# A nanobody against a MIP18 family-like protein

A leucine one place from the end of the target chain is the landmark of this site, offering both a greasy side chain and an accessible backbone. The target is a MIP18 family-like domain-containing protein from unclassified Candidatus Omnitrophota. Every structure and effect on binding described here is computed by a model, not measured.

Target: MEPERTLEEKIWDALRLCYDYEIPVNIVELGLIYGFKIEELPGGWKSVEVRMTFTSPMCPMGDLIKKDVERRVATVPGVKQVSVVIAFDPPWDPTRMTEAAKLQLGLL

Starting nanobody: QVQLVESGGGLVQAGGSLRLSCAASGSISFIISMGWYRQAPGKQRELVAAINVLGIITYADSVKGRFTISRDNAKNTVYLQMNSLKPGDTAVYYCNLKGFGGLREYDYWGQGTQVTVSS

Co-folded model of the target and the binder:
């Protein structure tokens, strides 16, 4: 009997389905997600704001990644609205990658 | 789309030093590593030194202790300080950049710079 996943866990699962269009590692493993916040809406619905970054400030695929995040998080039951805020403070750095991502990219 | 420009090669007497530099420019997606390879006439191109995005450095055994690689991340530039040069170090030295783009690995190479070590 598996424990029921929380809304927060379901949002993280959805984010793990999003990939950088240049790098074969999902955006959670790359350390691109700084966090998210959940706000209540009428009727028990939720609004989710995702705060994230890119590996480079000049990411040409940035709009596509944002739209993918919006789409994926919107599939989580109970989520009605999704917004994405791009932040470069703090700037991304390679130490934010998980050990699994570092191994997959051949860095270790 | 990525261009690598090497400089610093030349003629030097055995025991001397040279410093190579390589600046990367253009549409740089995600750099995995930058480094130096060399090729002497009639031989295969071989790794000399590389530094990856985490700062992990690899040297060929033949240059360890004599050569030092460093990187300036702000300039996307790598340097190779070559000390205690030997005639066997004579080769064309190529800058290399490895990375990912479009979910595929890619390699870019410079045009090469000649290093000649006289006895």
């Amino acid at each position: 009997m598996e424990p029921e996943r929380t809304l927060e866990e379901k949002i993280w699962d959805a984010l793990r389905l999003c990939y950088d269009y240049e790098i074969p590692v999902n955006i959670v493993e790359l350390g691109l997600i700084y966090g998210f916040k959940i706000e209540e809406l009428p009727g028990g619905w939720k609004s989710v704001e995702v705060r994230m970054t890119f590996t480079s400030p000049m990411c040409p695929m940035g709009d596509l990644i944002k739209k993918d995040v919006e789409r994926r998080v919107a599939t989580v039951p109970g989520v009605k609205q999704v917004s994405v805020v791009i932040a470069f403070d703090p700037p991304w750095d390679p130490t934010r990658m998980t050990e699994a991502a570092k191994l997959q990219l051949g860095l270790l | 789309q990525v261009q690598l420009v090497e400089s610093g090669g030349g003629l030097v007497q055995a025991g001397g030093s040279l410093r190579l530099s390589c600046a990367a420019s253009g549409s740089i997606s995600f750099i995995i590593s930058m480094g130096w390879y060399r090729q002497a006439p009639g031989k295969q191109r071989e790794l000399v030194a590389a530094i990856n995005v985490l700062g992990i450095i690899t040297y060929a055994d033949s240059v360890k202790g004599r050569f030092t690689i460093s990187r300036d991340n702000a300039k996307n530039t790598v340097y190779l300080q070559m000390n205690s040069l030997k005639p066997g170090d004579t080769a064309v030295y190529y800058c290399n950049l490895k990375g990912f783009g479009g979910l595929r690995e890619y390699d870019y190479w410079g045009q090469g710079t000649q290093v000649t070590v006289s006895s």

Numbering is sequential along each chain. Mutations are always in the nanobody, and each step modifies, and is compared with, the best design so far.

## Contacts across the binding loops

Step 1. What comes of asparagine in place of Ser29, tyrosine in place of Phe30 and tryptophan in place of Gly102? Phe30 rests against target Ile23, Thr55 and Trp92, while the others graze the target's acidic loop.

Prediction: The variant ranks far lower, with no reliable pose. Added bulk may crowd the interface, but no single mutation can be blamed.

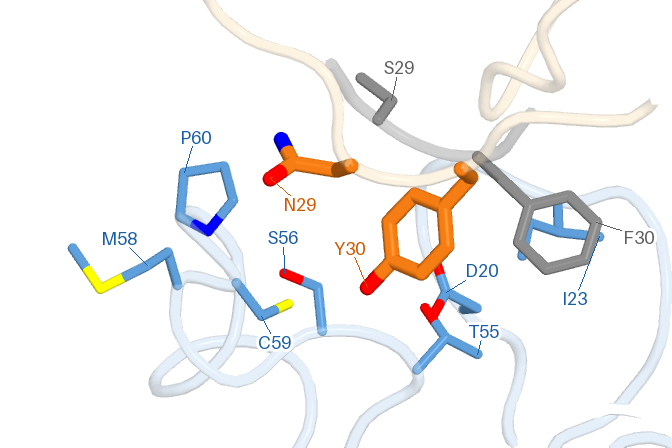
Tyr30 and Asn29 overlaid on the earlier pose near target Ile23 and Thr55, with old side chains gray, new ones orange and target residues blue. The close-ups each come from a single predicted structure, whose polar contacts are dashed; the description keeps to bonds found in a majority of the models.

Step 2. How about glycine in place of Leu54 and tyrosine in place of Phe100? Leu54 contacts target Pro94, Lys102 and Leu107; Phe100 contacts target Pro24 and Leu105.

Prediction: Binding is expected to be much weaker, and the pose is uncertain. Glycine probably leaves a hydrophobic gap.

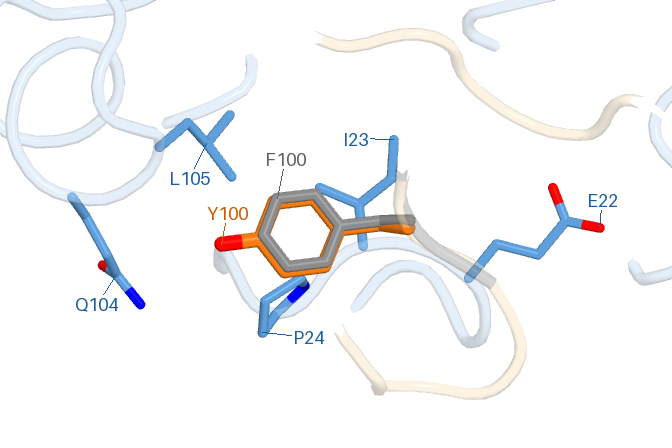
Tyrosine in place of Phe100, near target Pro24 and Leu105.

Step 3. What about leucine in place of Phe30, beside target Trp92, and methionine in place of Leu54, beside target Pro94?

Prediction: This design ranks lower and lacks a dependable pose. Both replacements are hydrophobic, so shape may matter too.

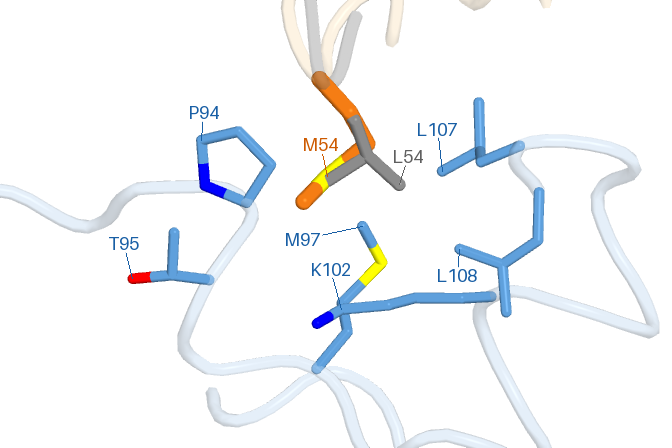
Methionine in place of Leu54, near target Pro94, Lys102 and Leu107.

Step 4. What happens with glutamine in place of Phe30, glutamate in place of Phe100 and arginine in place of Gly101? The rings cover target Ile23 and Pro24 respectively; Gly101 skims target Glu22.

Prediction: The model places this variant far lower and cannot settle its pose. Polar side chains likely suit these nonpolar contacts poorly.

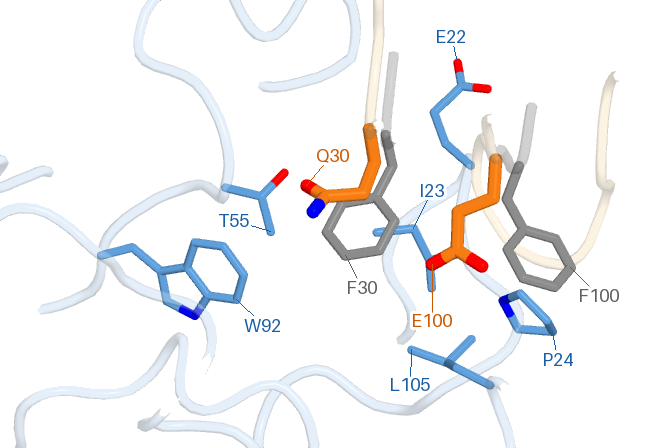
Glu100 and Gln30 overlaid on the earlier pose near target Ile23, Pro24 and Trp92.

Step 5. And leucine in place of Asn52, with aspartate in place of Gly101? Asn52 lies against target Leu107 and hydrogen-bonds to its backbone; Gly101 borders target Glu22.

Prediction: The pair is expected to diminish binding greatly, leaving no trustworthy pose. Leucine's side chain cannot make that bond, and aspartate may repel the glutamate.

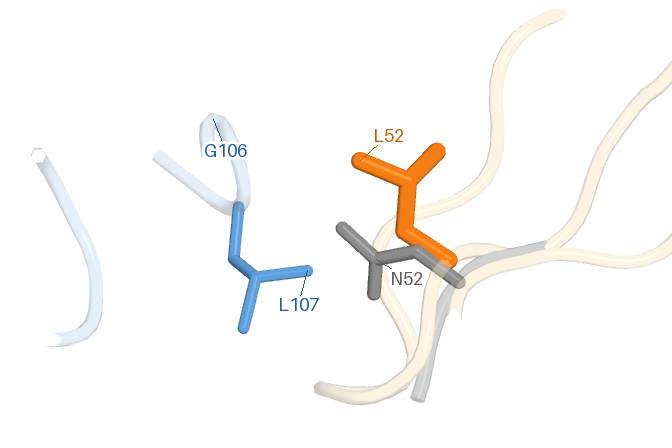
Leu52 overlaid on the earlier pose near target Gly106 and Leu107.

Step 6. What follows from methionine in place of Val53 and tryptophan in place of both Leu54 and Phe100? The first two touch target Pro94 and Leu107, the third target Pro24 and Leu105.

Prediction: It ranks much lower, without a convincing pose. The larger side chains may not fit.

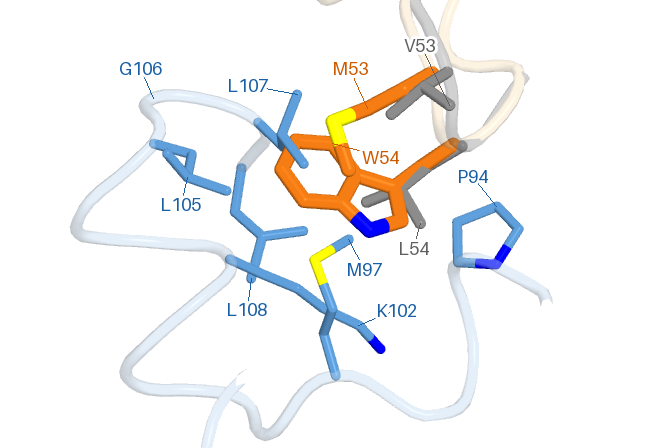
Trp54 and Met53 overlaid on the earlier pose near target Pro94 and Leu107.

## CDR3 and its surroundings

Step 7. What of tyrosine in place of Phe100 and arginine in place of both Gly102 and Leu103? Phe100 meets target Pro24 and Leu105, and Gly102 brushes target Tyr21 and Glu22. Leu103 lies along target Tyr21 to Pro24, sharing a backbone hydrogen bond with Glu22.

Prediction: The design ranks higher, and all three mutations carry forward. Tyr100 keeps the ring's contacts, and Arg102 gains a backbone-mediated hydrogen bond to target Glu22. Arg103 retains the backbone pairing and adds a bond to the backbone of target Asp20. These bonds, with positive charge near an acidic loop, plausibly explain the gain.

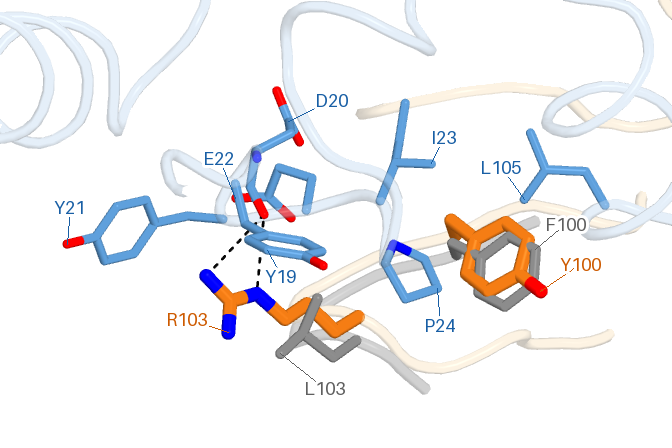
Arg103 and Tyr100 near target Asp20, Tyr21, Glu22 and Pro24.

Step 8. What is the effect of arginine in place of Gly101, which grazes target Glu22, and leucine in place of Glu105, which has no lasting contact?

Prediction: A stronger binder is expected, and both mutations stay. Contacts are unchanged and do not explain it, though a more positive CDR3 may suit the acidic loop.

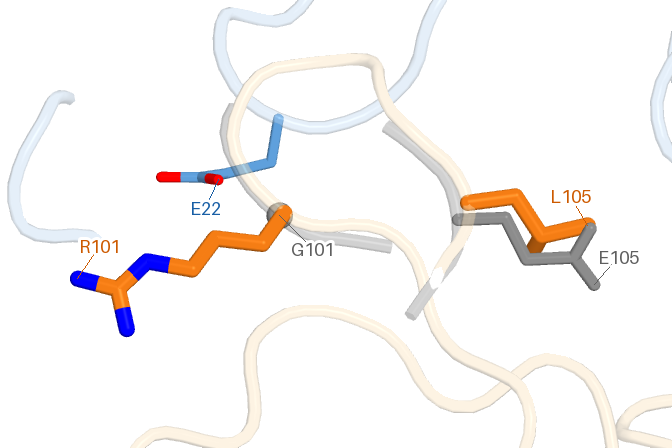
The nanobody's Arg101 and Leu105, with target Glu22.

Step 9. How do arginine in place of Ile32 and glutamate in place of Tyr100 fare? Ile32 touches target Leu107, and Tyr100 target Pro24 and Leu105.

Prediction: They rank far lower, with no credible pose. Both put charge against hydrophobic surface, a likely cost.

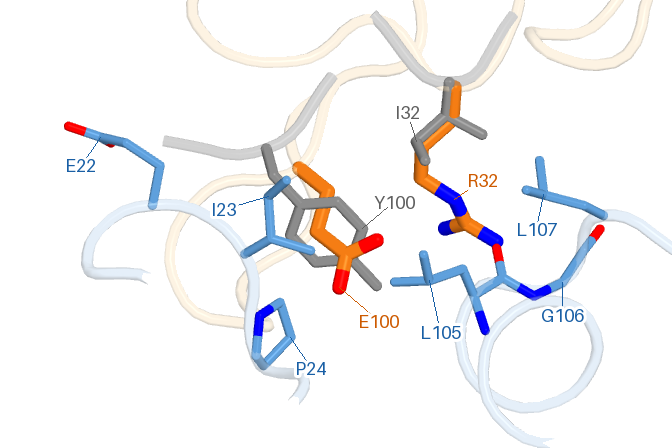
Arg32 and Glu100 overlaid on the earlier pose near target Pro24, Leu105 and Leu107.

## The hydrophobic face and its margins

Step 10. What about tyrosine in place of Phe30, against target Ile23 and Trp92, plus methionine in place of Leu54, against target Pro94, Lys102 and Leu107?

Prediction: Modelled binding falls sharply and the pose is unresolved. Even conservative swaps may upset a close fit at one or both positions.

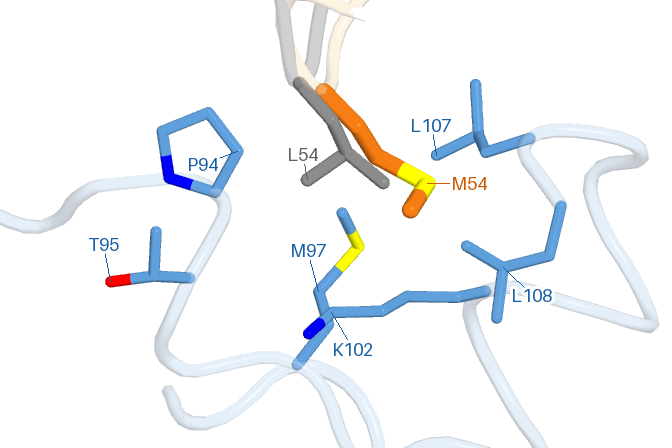
Met54 overlaid on the earlier pose near target Pro94, Lys102 and Leu107.

Step 11. And alanine in place of Val53, lysine in place of Thr58 and phenylalanine in place of Tyr100? Val53 touches target Pro94 and Leu107, Tyr100 touches target Pro24 and Leu105, and Thr58 has no steady partner.

Prediction: The ranking is about level, so none is kept. Ala53 loses target Leu107, while Leu54 gains target Thr95 and Leu108, perhaps compensating. Lys58 stays free, and Phe100 makes the same contacts as tyrosine, suggesting the hydroxyl is dispensable.

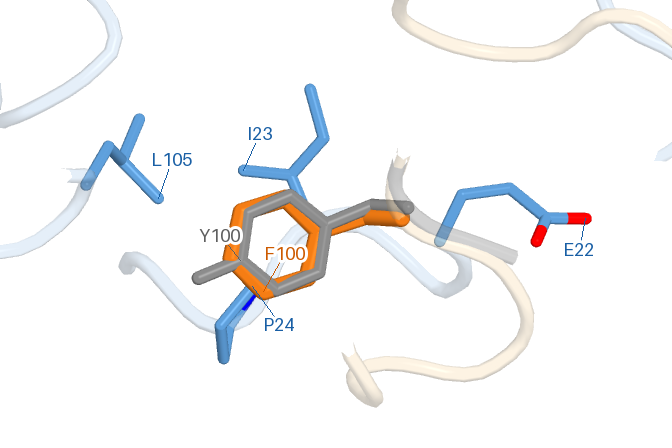
Phenylalanine in place of Tyr100, near target Pro24 and Leu105.

Step 12. What comes of tyrosine in place of Phe30, beside target Trp92, and glutamine in place of Asn52, which bonds to the backbone of target Leu107?

Prediction: A much weaker binder is expected, with no firm pose. The hydroxyl may be unwelcome, or the longer amide may miss its partner.

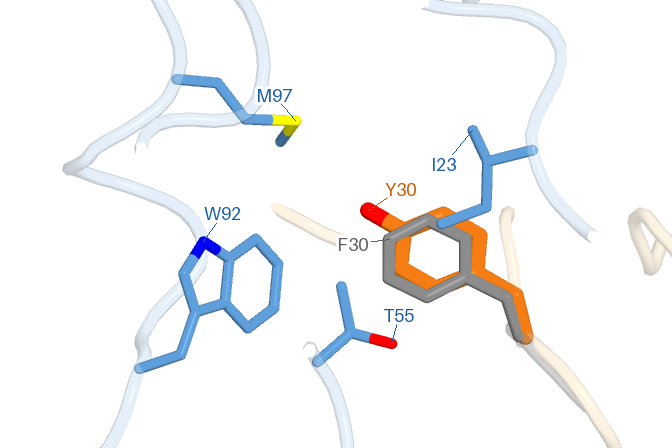
Tyr30 overlaid on the earlier pose near target Ile23, Thr55 and Trp92.

Step 13. What happens with methionine in place of Gly99 and glutamate in place of Asp107, neither of which steadily touches the target?

Prediction: The pair is predicted to boost binding and is retained. Neither gains a contact, and the nanobody's Ser29 loses its packing and hydrogen bond with target Glu22, so contacts cannot explain the gain. An effect on CDR3's shape is possible.

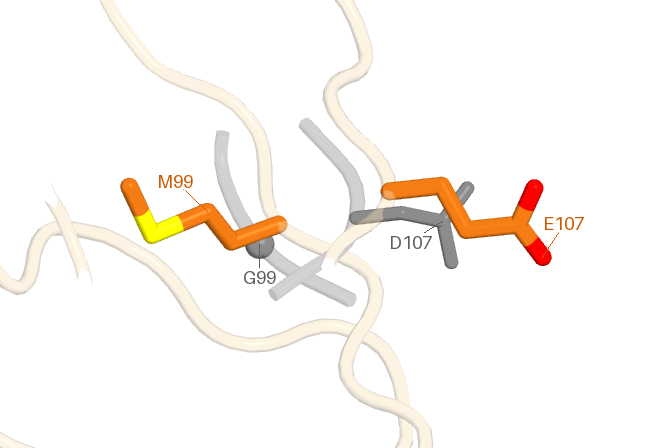
The nanobody's Met99 and Glu107, with no target residue close enough to draw.

## Around the target's C-terminus

Step 14. How about arginine in place of both Ser33, which lacks a steady contact, and Ile56, which brushes target Leu107 and Leu108?

Prediction: Expected binding hardly changes, and neither is adopted. Arg33 finds no partner. Arg56 lies against target Leu108 and bonds to its backbone, but Ile32 loses target Leu107, possibly cancelling the benefit.

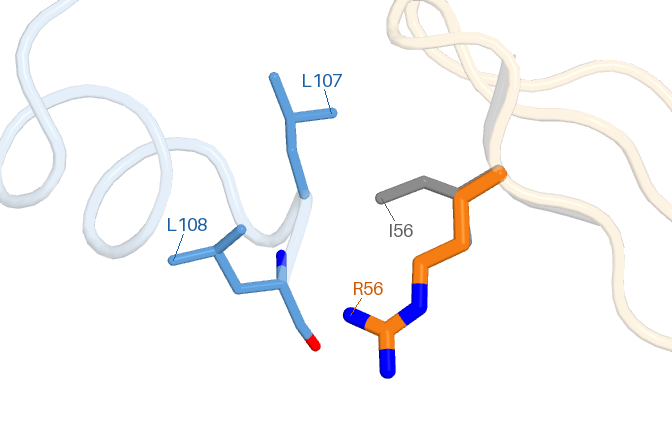
Arginine in place of Ile56, near target Leu107 and Leu108.

Step 15. And arginine in place of Ile56, beside those same leucines, with glycine in place of Ser29, which grazes target Glu22?

Prediction: It ranks about the same and is set aside. Gly29 makes no lasting contact, and Arg56 touches target Leu108 without the hydrogen bond. Both positions seem peripheral.

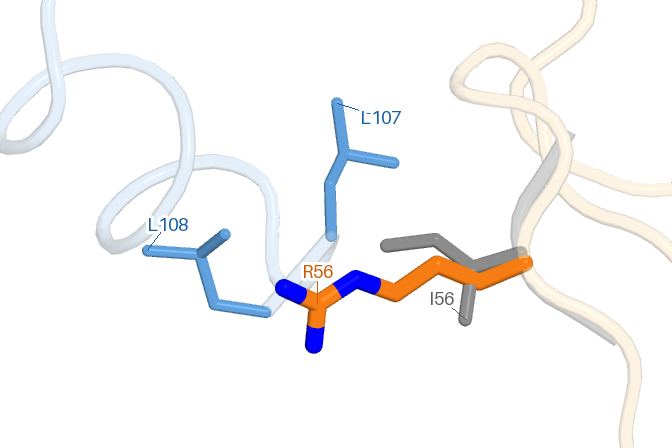
Arg56 beside target Leu107 and Leu108.

Step 16. What of tyrosine in place of Leu54, which meets target Pro94, Lys102 and Leu107, and phenylalanine in place of Tyr100, on target Pro24 and Leu105?

Prediction: This ranks far lower. Tyr54 additionally reaches target Met97, but Ile32 and Asn52 lose target Leu107, hydrogen bond included. Phe100 keeps its contacts and was tolerated earlier, so the bulkier Tyr54 probably displaces its neighbours.

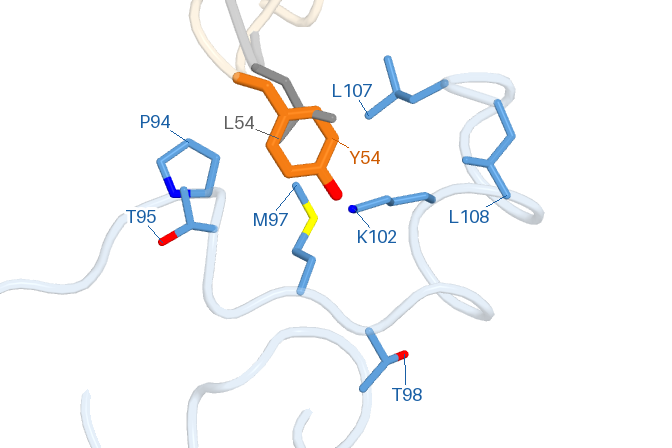
Tyrosine in place of Leu54, near target Pro94, Met97 and Leu107.

Step 17. What follows from glycine in place of Leu54, on target Pro94, Lys102 and Leu107, and asparagine in place of Arg104, which skims target Glu22?

Prediction: Binding is expected to diminish greatly. Gly54 only grazes target Pro94 and Asn104 has no steady contact, although Phe30 gains target Thr55. Lost leucine packing is the likeliest cause, perhaps compounded by the lost charge.

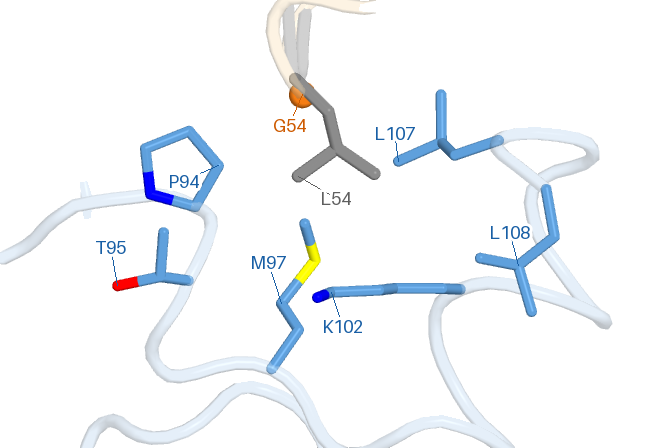
Glycine in place of Leu54, near target Pro94, Lys102 and Leu107.

## The interface as a whole

The best design combines steps 7, 8 and 13. It ranks far higher than the start, with a moderately confident predicted interface.

Final nanobody: QVQLVESGGGLVQAGGSLRLSCAASGSISFIISMGWYRQAPGKQRELVAAINVLGIITYADSVKGRFTISRDNAKNTVYLQMNSLKPGDTAVYYCNLKMYRRRRLYEYWGQGTQVTVSS

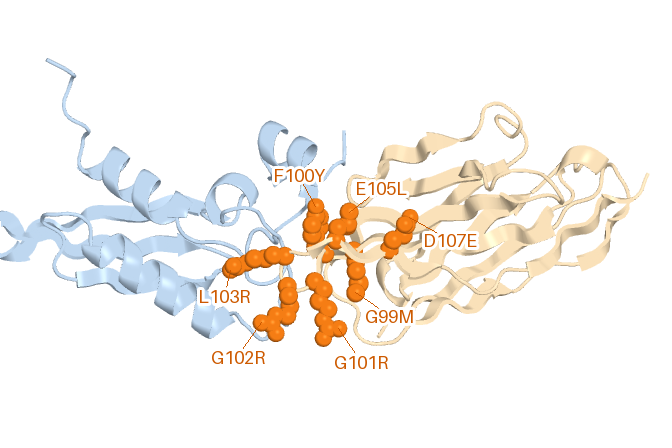
The final complex, with the target pale blue, the nanobody pale orange and changed side chains as orange spheres.

The predictions favor keeping Phe30 against target Ile23 and Trp92, Leu54 among target Pro94, Lys102 and Leu107, and Asn52 bonded to that leucine's backbone. Hydrophobic Ile32 and a small nonpolar residue at 53 complete this patch. Position 100 suits phenylalanine or tyrosine over target Pro24 and Leu105. Along target Asp20 to Glu22, the model prefers an arginine-rich CDR3, with Arg102 and Arg103 supplying hydrogen bonds.

Although mutations were never tested singly, the predictions argue against replacing Phe30, Asn52 or Leu54, even conservatively, and against charge at positions 32 and 100.